Student: The target is tumor necrosis factor ligand superfamily member 4: MVPHQYPRIQSIRVQFTEYKKEKGFILTSQKEDEMMKVQNNSIVINCDGFYLISLKGYFSQNISISLHYQEHEEPLFELKKVRSVNSLMVASLTYKDKVYLNVTTDNTSPDDFYVNGGELILIHQNPGEYCVP

The starting nanobody, numbered sequentially, is: QVQLVESGGGLVQPGGSLRLSCVDSRSSISDFIQNWYRQAPGKERELVAALLTEAGTWYADSVKGRFTISRDNAKNTVYLQMRDLKPEDTAVYYCNLFDLDLNEWAPWGQGTQVTVSS

Predicted complex (target, then binder):
Amino acid sequence: MVPHQYPRIQSIRVQFTEYKKEKGFILTSQKEDEMMKVQNNSIVINCDGFYLISLKGYFSQNISISLHYQEHEEPLFELKKVRSVNSLMVASLTYKDKVYLNVTTDNTSPDDFYVNGGELILIHQNPGEYCVP
Amino acid sequence: QVQLVESGGGLVQPGGSLRLSCVDSRSSISDFIQNWYRQAPGKERELVAALLTEAGTWYADSVKGRFTISRDNAKNTVYLQMRDLKPEDTAVYYCNLFDLDLNEWAPWGQGTQVTVSS
Repeated sequence: MVPHQYPRIQSIRVQFTEYKKEKGFILTSQKEDEMMKVQNNSIVINCDGFYLISLKGYFSQNISISLHYQEHEEPLFELKKVRSVNSLMVASLTYKDKVYLNVTTDNTSPDDFYVNGGELILIHQNPGEYCVP
Repeated sequence: QVQLVESGGGLVQPGGSLRLSCVDSRSSISDFIQNWYRQAPGKERELVAALLTEAGTWYADSVKGRFTISRDNAKNTVYLQMRDLKPEDTAVYYCNLFDLDLNEWAPWGQGTQVTVSS
């Protein structure tokens, strides 16, 4: 099995607390490497495979939130008009897929909008295997 | 250091039930993703069920509606309840944990054999 001591991260934990009108939630990551990184407010996937994806957050107002990948029209996940999300899902992702959040809100005053505990986690599900881009 | 011990496997007839257990001998760590995998002879290890506290559960299509993952925090034990077992479920079953804070997988245990045959 591949030891975790190699400079490879098999997961990415992304937090989102700041909302900007034209970008939605701003994604920030604590740890990144070549396998998964935040770029242009998307998570870029550099390793094919199955991923466990956890999305959670508690919103100050009703929102509709969806998780997308690449240019597929169908989202991996979608909830409409909710105050919170706490979901676990699995997706097959490929090299250069971009995973991102799409958010819509009915409120015209975005300065009052915030999220508590906004977190998106992707975990590559091939434990002990080298990532092959 | 996490040590995982799987148990509860055995020989069962088609349509039968088994409950697998996975005991973590360390003190509890609440921020794990808890998984069950299986590996049939000559096949790759596959994820069959996953549990993240507060995020819910996930099941592979091949077992959805028949398998249930759960956790008893007082016993530090993860369960896989298997119902309506089929010959295709024959495999060695492994639990595993992913530590979200350390960004690492626990070591694999020895697994527990499930054999479904008449």

Tutor: All structures and binding effects here are computed rather than measured.

Student: What happens with Trp58Glu and Asn103Leu in the binder?

Tutor: Predicted affinity decreases. In the starting template, CDR2's Trp58 lies against target Met89 and Val90, and CDR3's Asn103 hydrogen-bonds to target Ser11. The mutant has no reliable pose, but burying glutamate or losing the polar amide could each be costly.

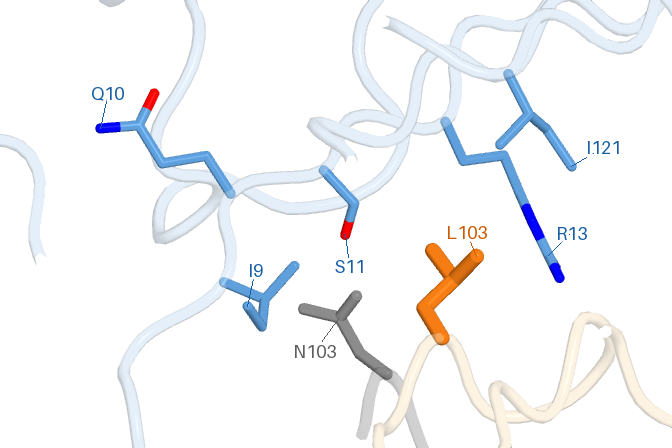
Asn103Leu near target Ile9, Ser11 and Arg13, with the old side chain gray, the new one orange and target residues blue. The close-ups each come from a single predicted structure, whose polar contacts are dashed; only those that persist from model to model count as bonds in the text.

Student: And Glu54Asp with Phe98Leu?

Tutor: The modelled interaction gets weaker. Glu54 in CDR2 makes a backbone-mediated hydrogen bond with target Asn86, while Phe98 in CDR3 covers target Ser11 and Ile123. Both replacements keep the general chemistry but shorten the reach. The mutant's placement is uncertain, so I cannot say which matters.

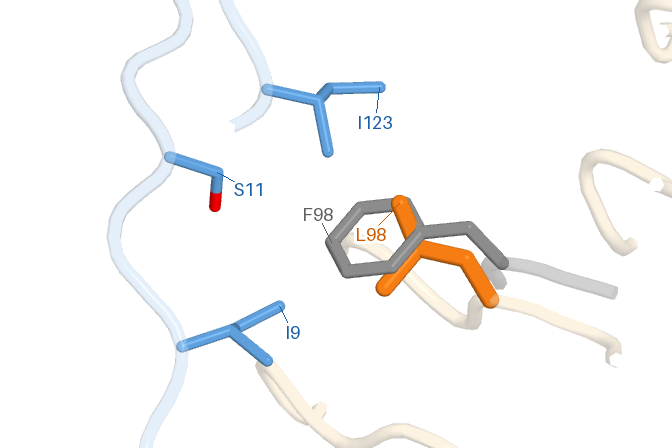
Phe98Leu beside target Ile9, Ser11 and Ile123.

Student: How does Ile33Glu with Glu104Thr fare?

Tutor: It is far inferior by the score. Ile33 in CDR1 rests on target Leu52 and Ile123, whereas Glu104 in CDR3 has no lasting contact. No dependable pose emerges, though a carboxylate against that hydrophobic pair is the likelier problem.

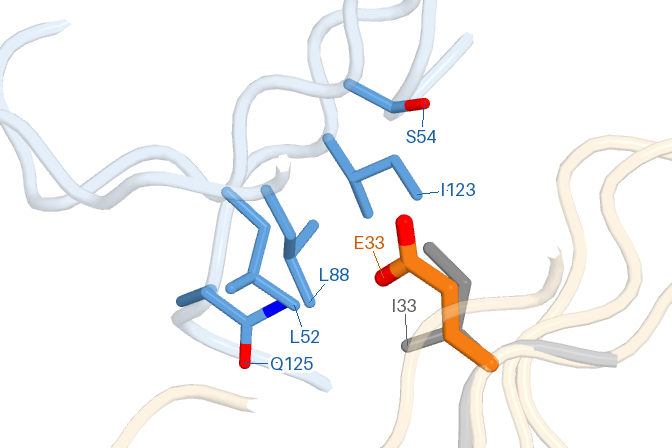
Ile33Glu overlaid on the template's pose, near target Leu52 and Ile123.

Student: What about Asp31Leu and Leu52Pro?

Tutor: Predicted affinity decreases sharply. Asp31 in CDR1 has no regular partner, but the binder's Leu52 in CDR2 meets target Leu88. Proline could remove that contact and distort the backbone, although the mutant is too poorly placed to tell.

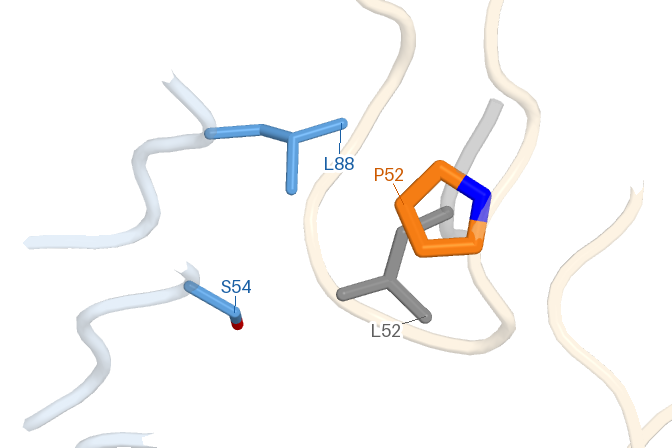
Leu52Pro near target Ser54 and Leu88.

Student: Suppose we take Asp31Trp with Trp58Tyr.

Tutor: That mutant is inferior by the score. It adds bulk where the template makes no persistent contact and shrinks the ring lying on target Met89 and Val90. Without a trustworthy pose, either replacement could be responsible.

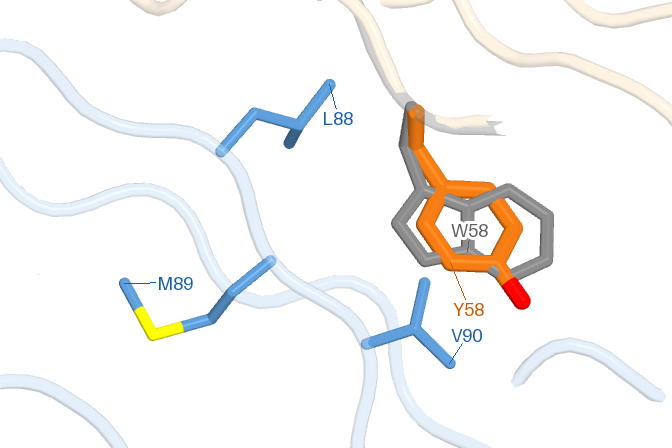
Trp58Tyr overlaid on the template's pose, beside target Leu88, Met89 and Val90.

Student: What do Leu100Thr and Glu104Leu do in CDR3?

Tutor: The modelled interaction gets weaker. Leu100 sits against target Ile121, and the shorter, more polar threonine may cover it poorly. Glu104 has no stable contact to lose. The new contacts are unknown because the pose is unreliable.

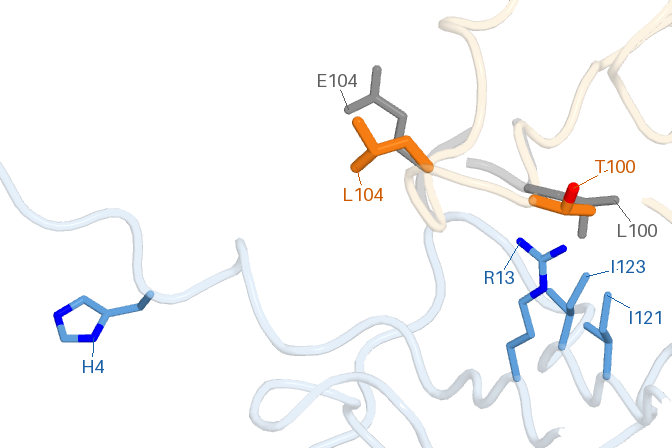
Leu100Thr and Glu104Leu with target His4, Arg13, Ile121 and Ile123.

Student: And Thr57Phe with Trp105Asp?

Tutor: Here predicted affinity decreases greatly. Thr57 in CDR2 only grazes target Leu88, but Trp105 in CDR3 spans target Ile123 and Pro127. Aspartate would trade that broad nonpolar surface for a small charge, and phenylalanine might crowd CDR2. Both are guesses, since no convincing pose is found.

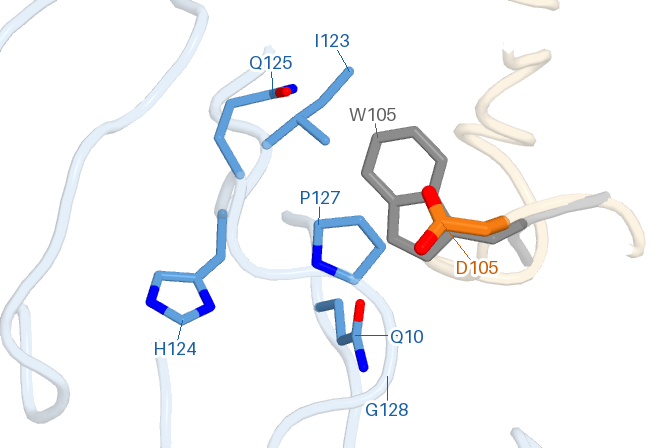
Trp105Asp overlaid on the template's pose, near target Ile123, Gln125 and Pro127.

Student: What comes of Glu104Arg with Trp105Phe?

Tutor: The modelled interaction gets stronger, and this becomes the template. Unlike the glutamate, Arg104 engages the target, hydrogen-bonding to the backbone of Tyr6 and lying along Arg8 despite their like charges. Phe105 meets target Ile9, where tryptophan met Ile123 and Pro127.

Elsewhere, Phe98 gains target Ile9, Leu100 gains target Ile123 and Asn103 bonds to target Arg8, while binder Leu52 loses target Leu88. CDR3 seems to fit the target's N-terminal stretch more closely, though the two replacements cannot be credited separately.

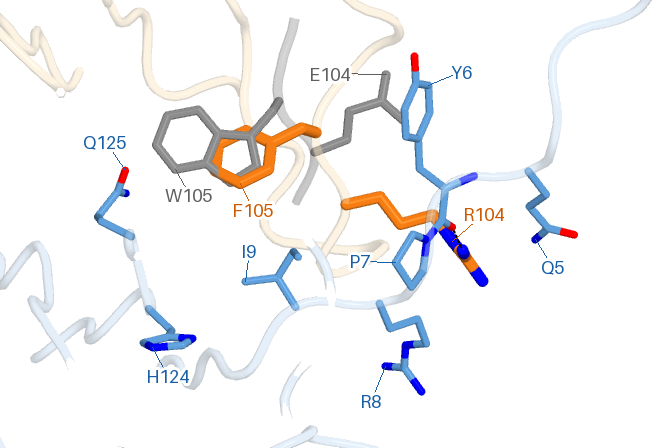
Glu104Arg and Trp105Phe beside target Tyr6, Arg8 and Ile9.

Student: From that template, what about Thr57Ala and Asn103Ile?

Tutor: Predicted affinity decreases. Asn103 hydrogen-bonds to target Arg8, Ser11 and Lys31, contacts Met35 and pairs its backbone with Ile9. Isoleucine has no polar group and merely brushes this pocket. Ala57 gives up only a faint touch on target Leu88, so the lost network is the likelier cause. Binder Ile33, Trp58 and Phe98 also lose some packing.

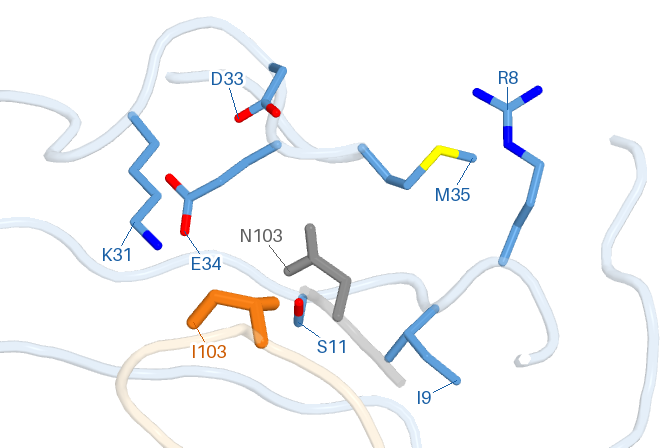
Asn103Ile among target Arg8, Ile9, Ser11, Lys31 and Glu34.

Student: How about Gly56Leu and Thr57Pro in CDR2?

Tutor: Predicted affinity is essentially unchanged, so the template stays. Leu56 skims target Asn86 and Leu88 just as glycine does, and Pro57 drops threonine's marginal contact with Leu88. This edge of the interface appears tolerant.

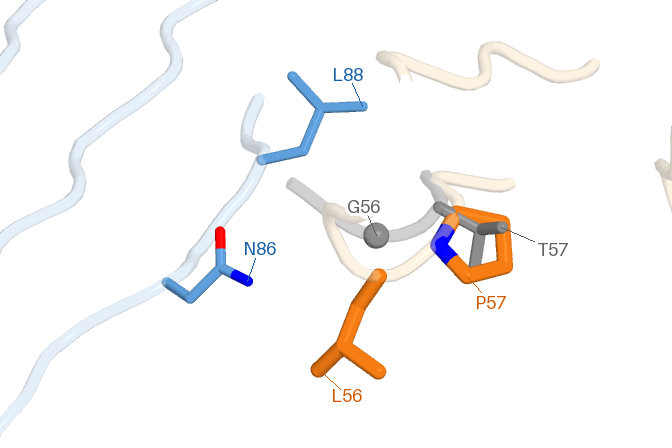
Gly56Leu and Thr57Pro near target Asn86 and Leu88.

Student: And Asn103Arg with Pro107Leu in CDR3?

Tutor: The mutant is about level by the score and is not adopted. Arg103 loses asparagine's side-chain hydrogen bonds and sits near the positive target Arg8 and Lys31. However, it keeps the backbone pairing with target Ile9 and forms a salt bridge to target Glu34, which may compensate. Leu107 rests on target Tyr6, as proline does.

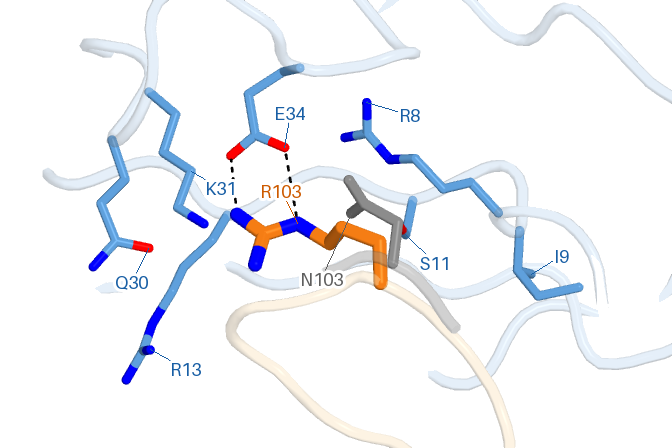
Asn103Arg among target Arg8, Ile9, Lys31 and Glu34.

Student: What is the effect of Ile33Val and Ala106Ser?

Tutor: This mutant is superior by the score and becomes the template. Val33 only grazes target Leu52 and Ile123, which isoleucine presses against, and Ser106 in CDR3 loses alanine's light touch on target Tyr6. Phe105 does gain target Gln125. Perhaps the smaller valine lets CDR3 settle, but the contacts do not really explain the improvement.

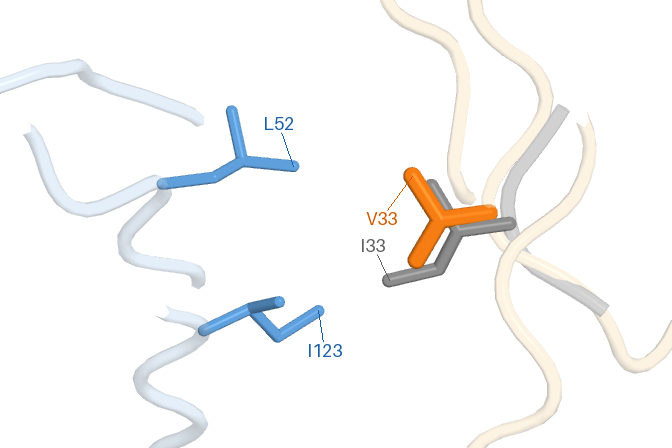
Ile33Val beside target Leu52 and Ile123.

Student: What happens with Gln34Pro and Trp58Phe?

Tutor: The modelled interaction gets much weaker. Trp58 in this template covers target Leu88, Met89 and Val90, and phenylalanine offers less surface. Gln34 in CDR1 makes no sustained contact, but proline there could disrupt the nanobody's own backbone. The pose is too uncertain to separate these possibilities.

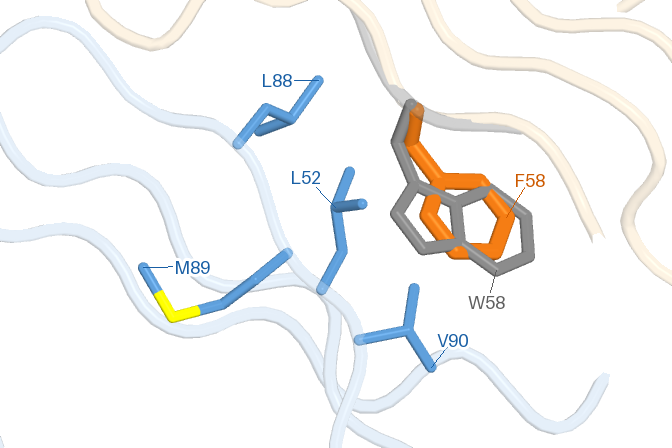
Trp58Phe overlaid on the template's pose, near target Leu88, Met89 and Val90.

Student: And Ile29Tyr with Phe98Leu?

Tutor: Predicted affinity decreases steeply. Position 29 in CDR1 stays clear of the target with either residue. Leu98 keeps target Ile9 and Ile123 but no longer reaches Ser11. Both mutants carrying Phe98Leu fall behind, suggesting that the ring matters, though one lost contact hardly explains so large a drop.

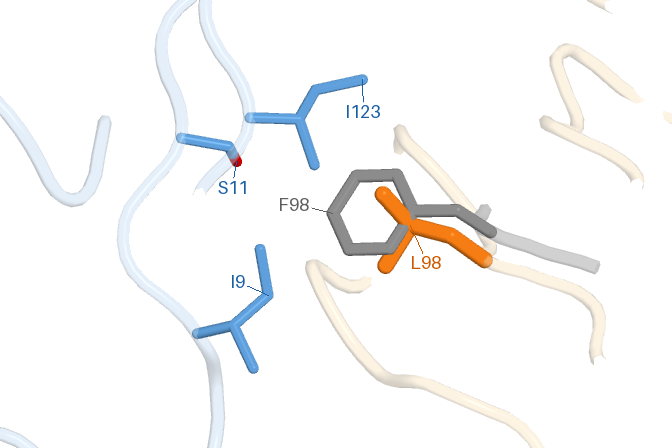
Phe98Leu with target Ile9, Ser11 and Ile123.

Student: How do Thr53Asp and Pro107Phe compare?

Tutor: They are far inferior by the score, and the binder shifts position. Asp53 in CDR2 forms a salt bridge to target Lys56, where threonine has no partner, and binder Asp101 gains one to target Arg13. But Phe107 loses proline's contact with target Tyr6, and Asn103 lets go of target Arg8 and Ile9. The new salt bridges apparently cannot make up for the disturbed CDR3.

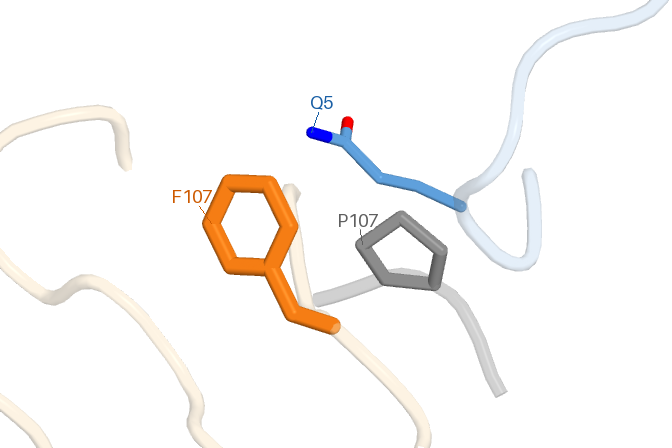
Pro107Phe near target Gln5, with the template laid onto the mutant's pose.

Student: What about Phe98Tyr and Leu102Tyr in CDR3?

Tutor: The modelled interaction gets weaker. Tyr98 keeps target Ile9 and Ile123 and adds a hydrogen bond to Ser11, while Tyr102, like leucine, hardly meets the target. Meanwhile Leu100 loses target Ile123, Asn103 loses target Met35, and Arg104 loses its bond to target Tyr6. The added bulk may unsettle neighbouring residues.

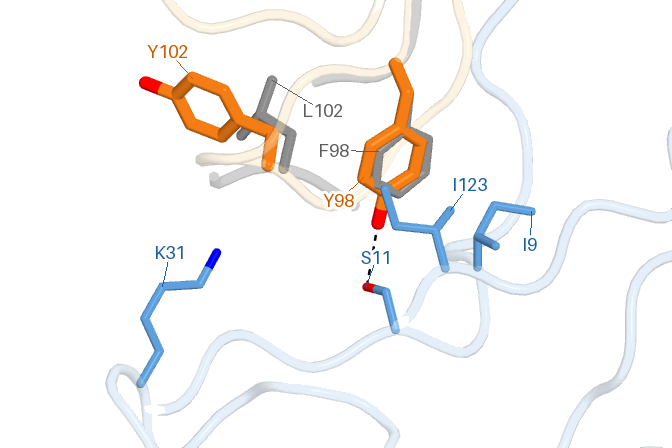
Phe98Tyr and Leu102Tyr with target Ile9, Ser11, Lys31 and Ile123.

Student: And Gly56Leu with Trp58Tyr?

Tutor: Predicted affinity holds about steady, and the template is kept. Leu56 now lies against target Asn86, Ser87 and Leu88, while Tyr58 retains tryptophan's three partners and adds target Leu52. So tyrosine can serve here, and its earlier setback may reflect Asp31Trp or the different template.

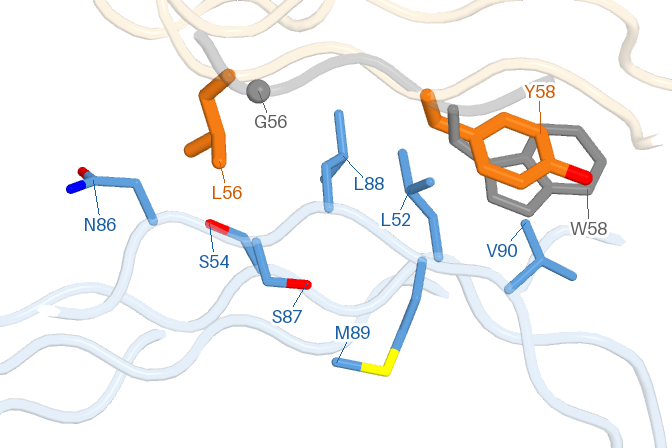
Gly56Leu and Trp58Tyr along target Leu52 and Asn86 to Val90.

Student: What do Arg104Leu and Phe105Asp give?

Tutor: A mutant that is inferior by the score. Leu104 loses the bond to the target's Tyr6 backbone and scarcely reaches Arg8. Asp105 still touches target Ile9, a poor partner for a charge, and loses Gln125. Asn103 also loses its bonds to target Arg8 and Lys31, suggesting that these CDR3 residues support one another.

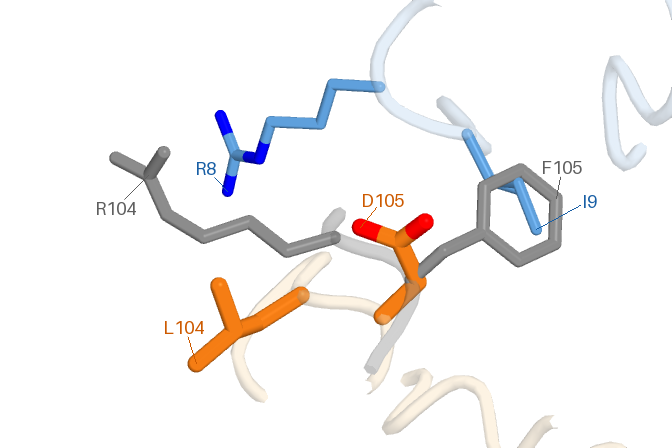
Arg104Leu and Phe105Asp near target Arg8 and Ile9, with the template laid onto the mutant's pose.

Student: Which design is best overall?

Tutor: The template carrying Ile33Val, Glu104Arg, Trp105Phe and Ala106Ser. Its interface is confidently modelled, and it is far superior to the start by the score: QVQLVESGGGLVQPGGSLRLSCVDSRSSISDFVQNWYRQAPGKERELVAALLTEAGTWYADSVKGRFTISRDNAKNTVYLQMRDLKPEDTAVYYCNLFDLDLNRFSPWGQGTQVTVSS

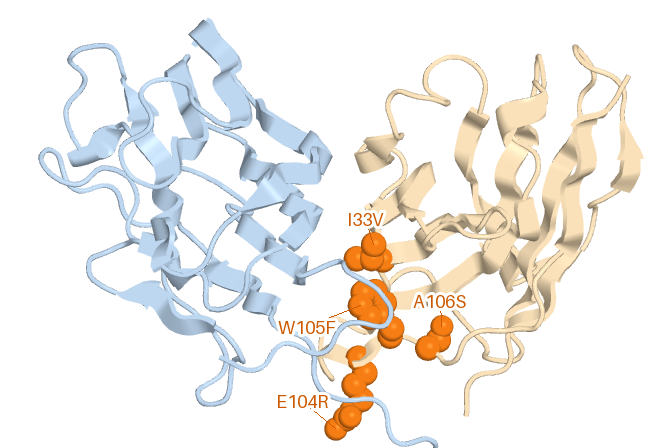
The final complex, with the target pale blue, the binder pale orange and the replaced side chains as orange spheres.

Student: So what does this target want from a binder?

Tutor: The predictions favor nonpolar cover for its exposed hydrophobic residues: Phe98 over target Ile9 and Ile123, Leu100 over Ile121 and Ile123, Phe105 against Ile9, and tryptophan or tyrosine at binder position 58 over target Leu88 to Val90. Binder Ala50 and Pro107 meet target Leu52 and Tyr6, while framework Tyr37 bonds to target Gln125 and joins Trp108 against target Pro127.

They also favor polar partners for the target's N-terminal stretch: Asn103 for Arg8, Ser11, nearby Lys31 and the Ile9 backbone, with arginine a possible substitute, and Arg104 for the Tyr6 backbone. Small, nonpolar valine suits binder position 33, and positions 56 and 57 look permissive.

Since replacements come in pairs, the warnings are tentative. The predictions argue against acidic residues at binder positions 33, 58 and 105, proline at 34 or 52, leucine or tyrosine at 98, purely hydrophobic side chains at 103, and new polar contacts that cost CDR3 its existing ones.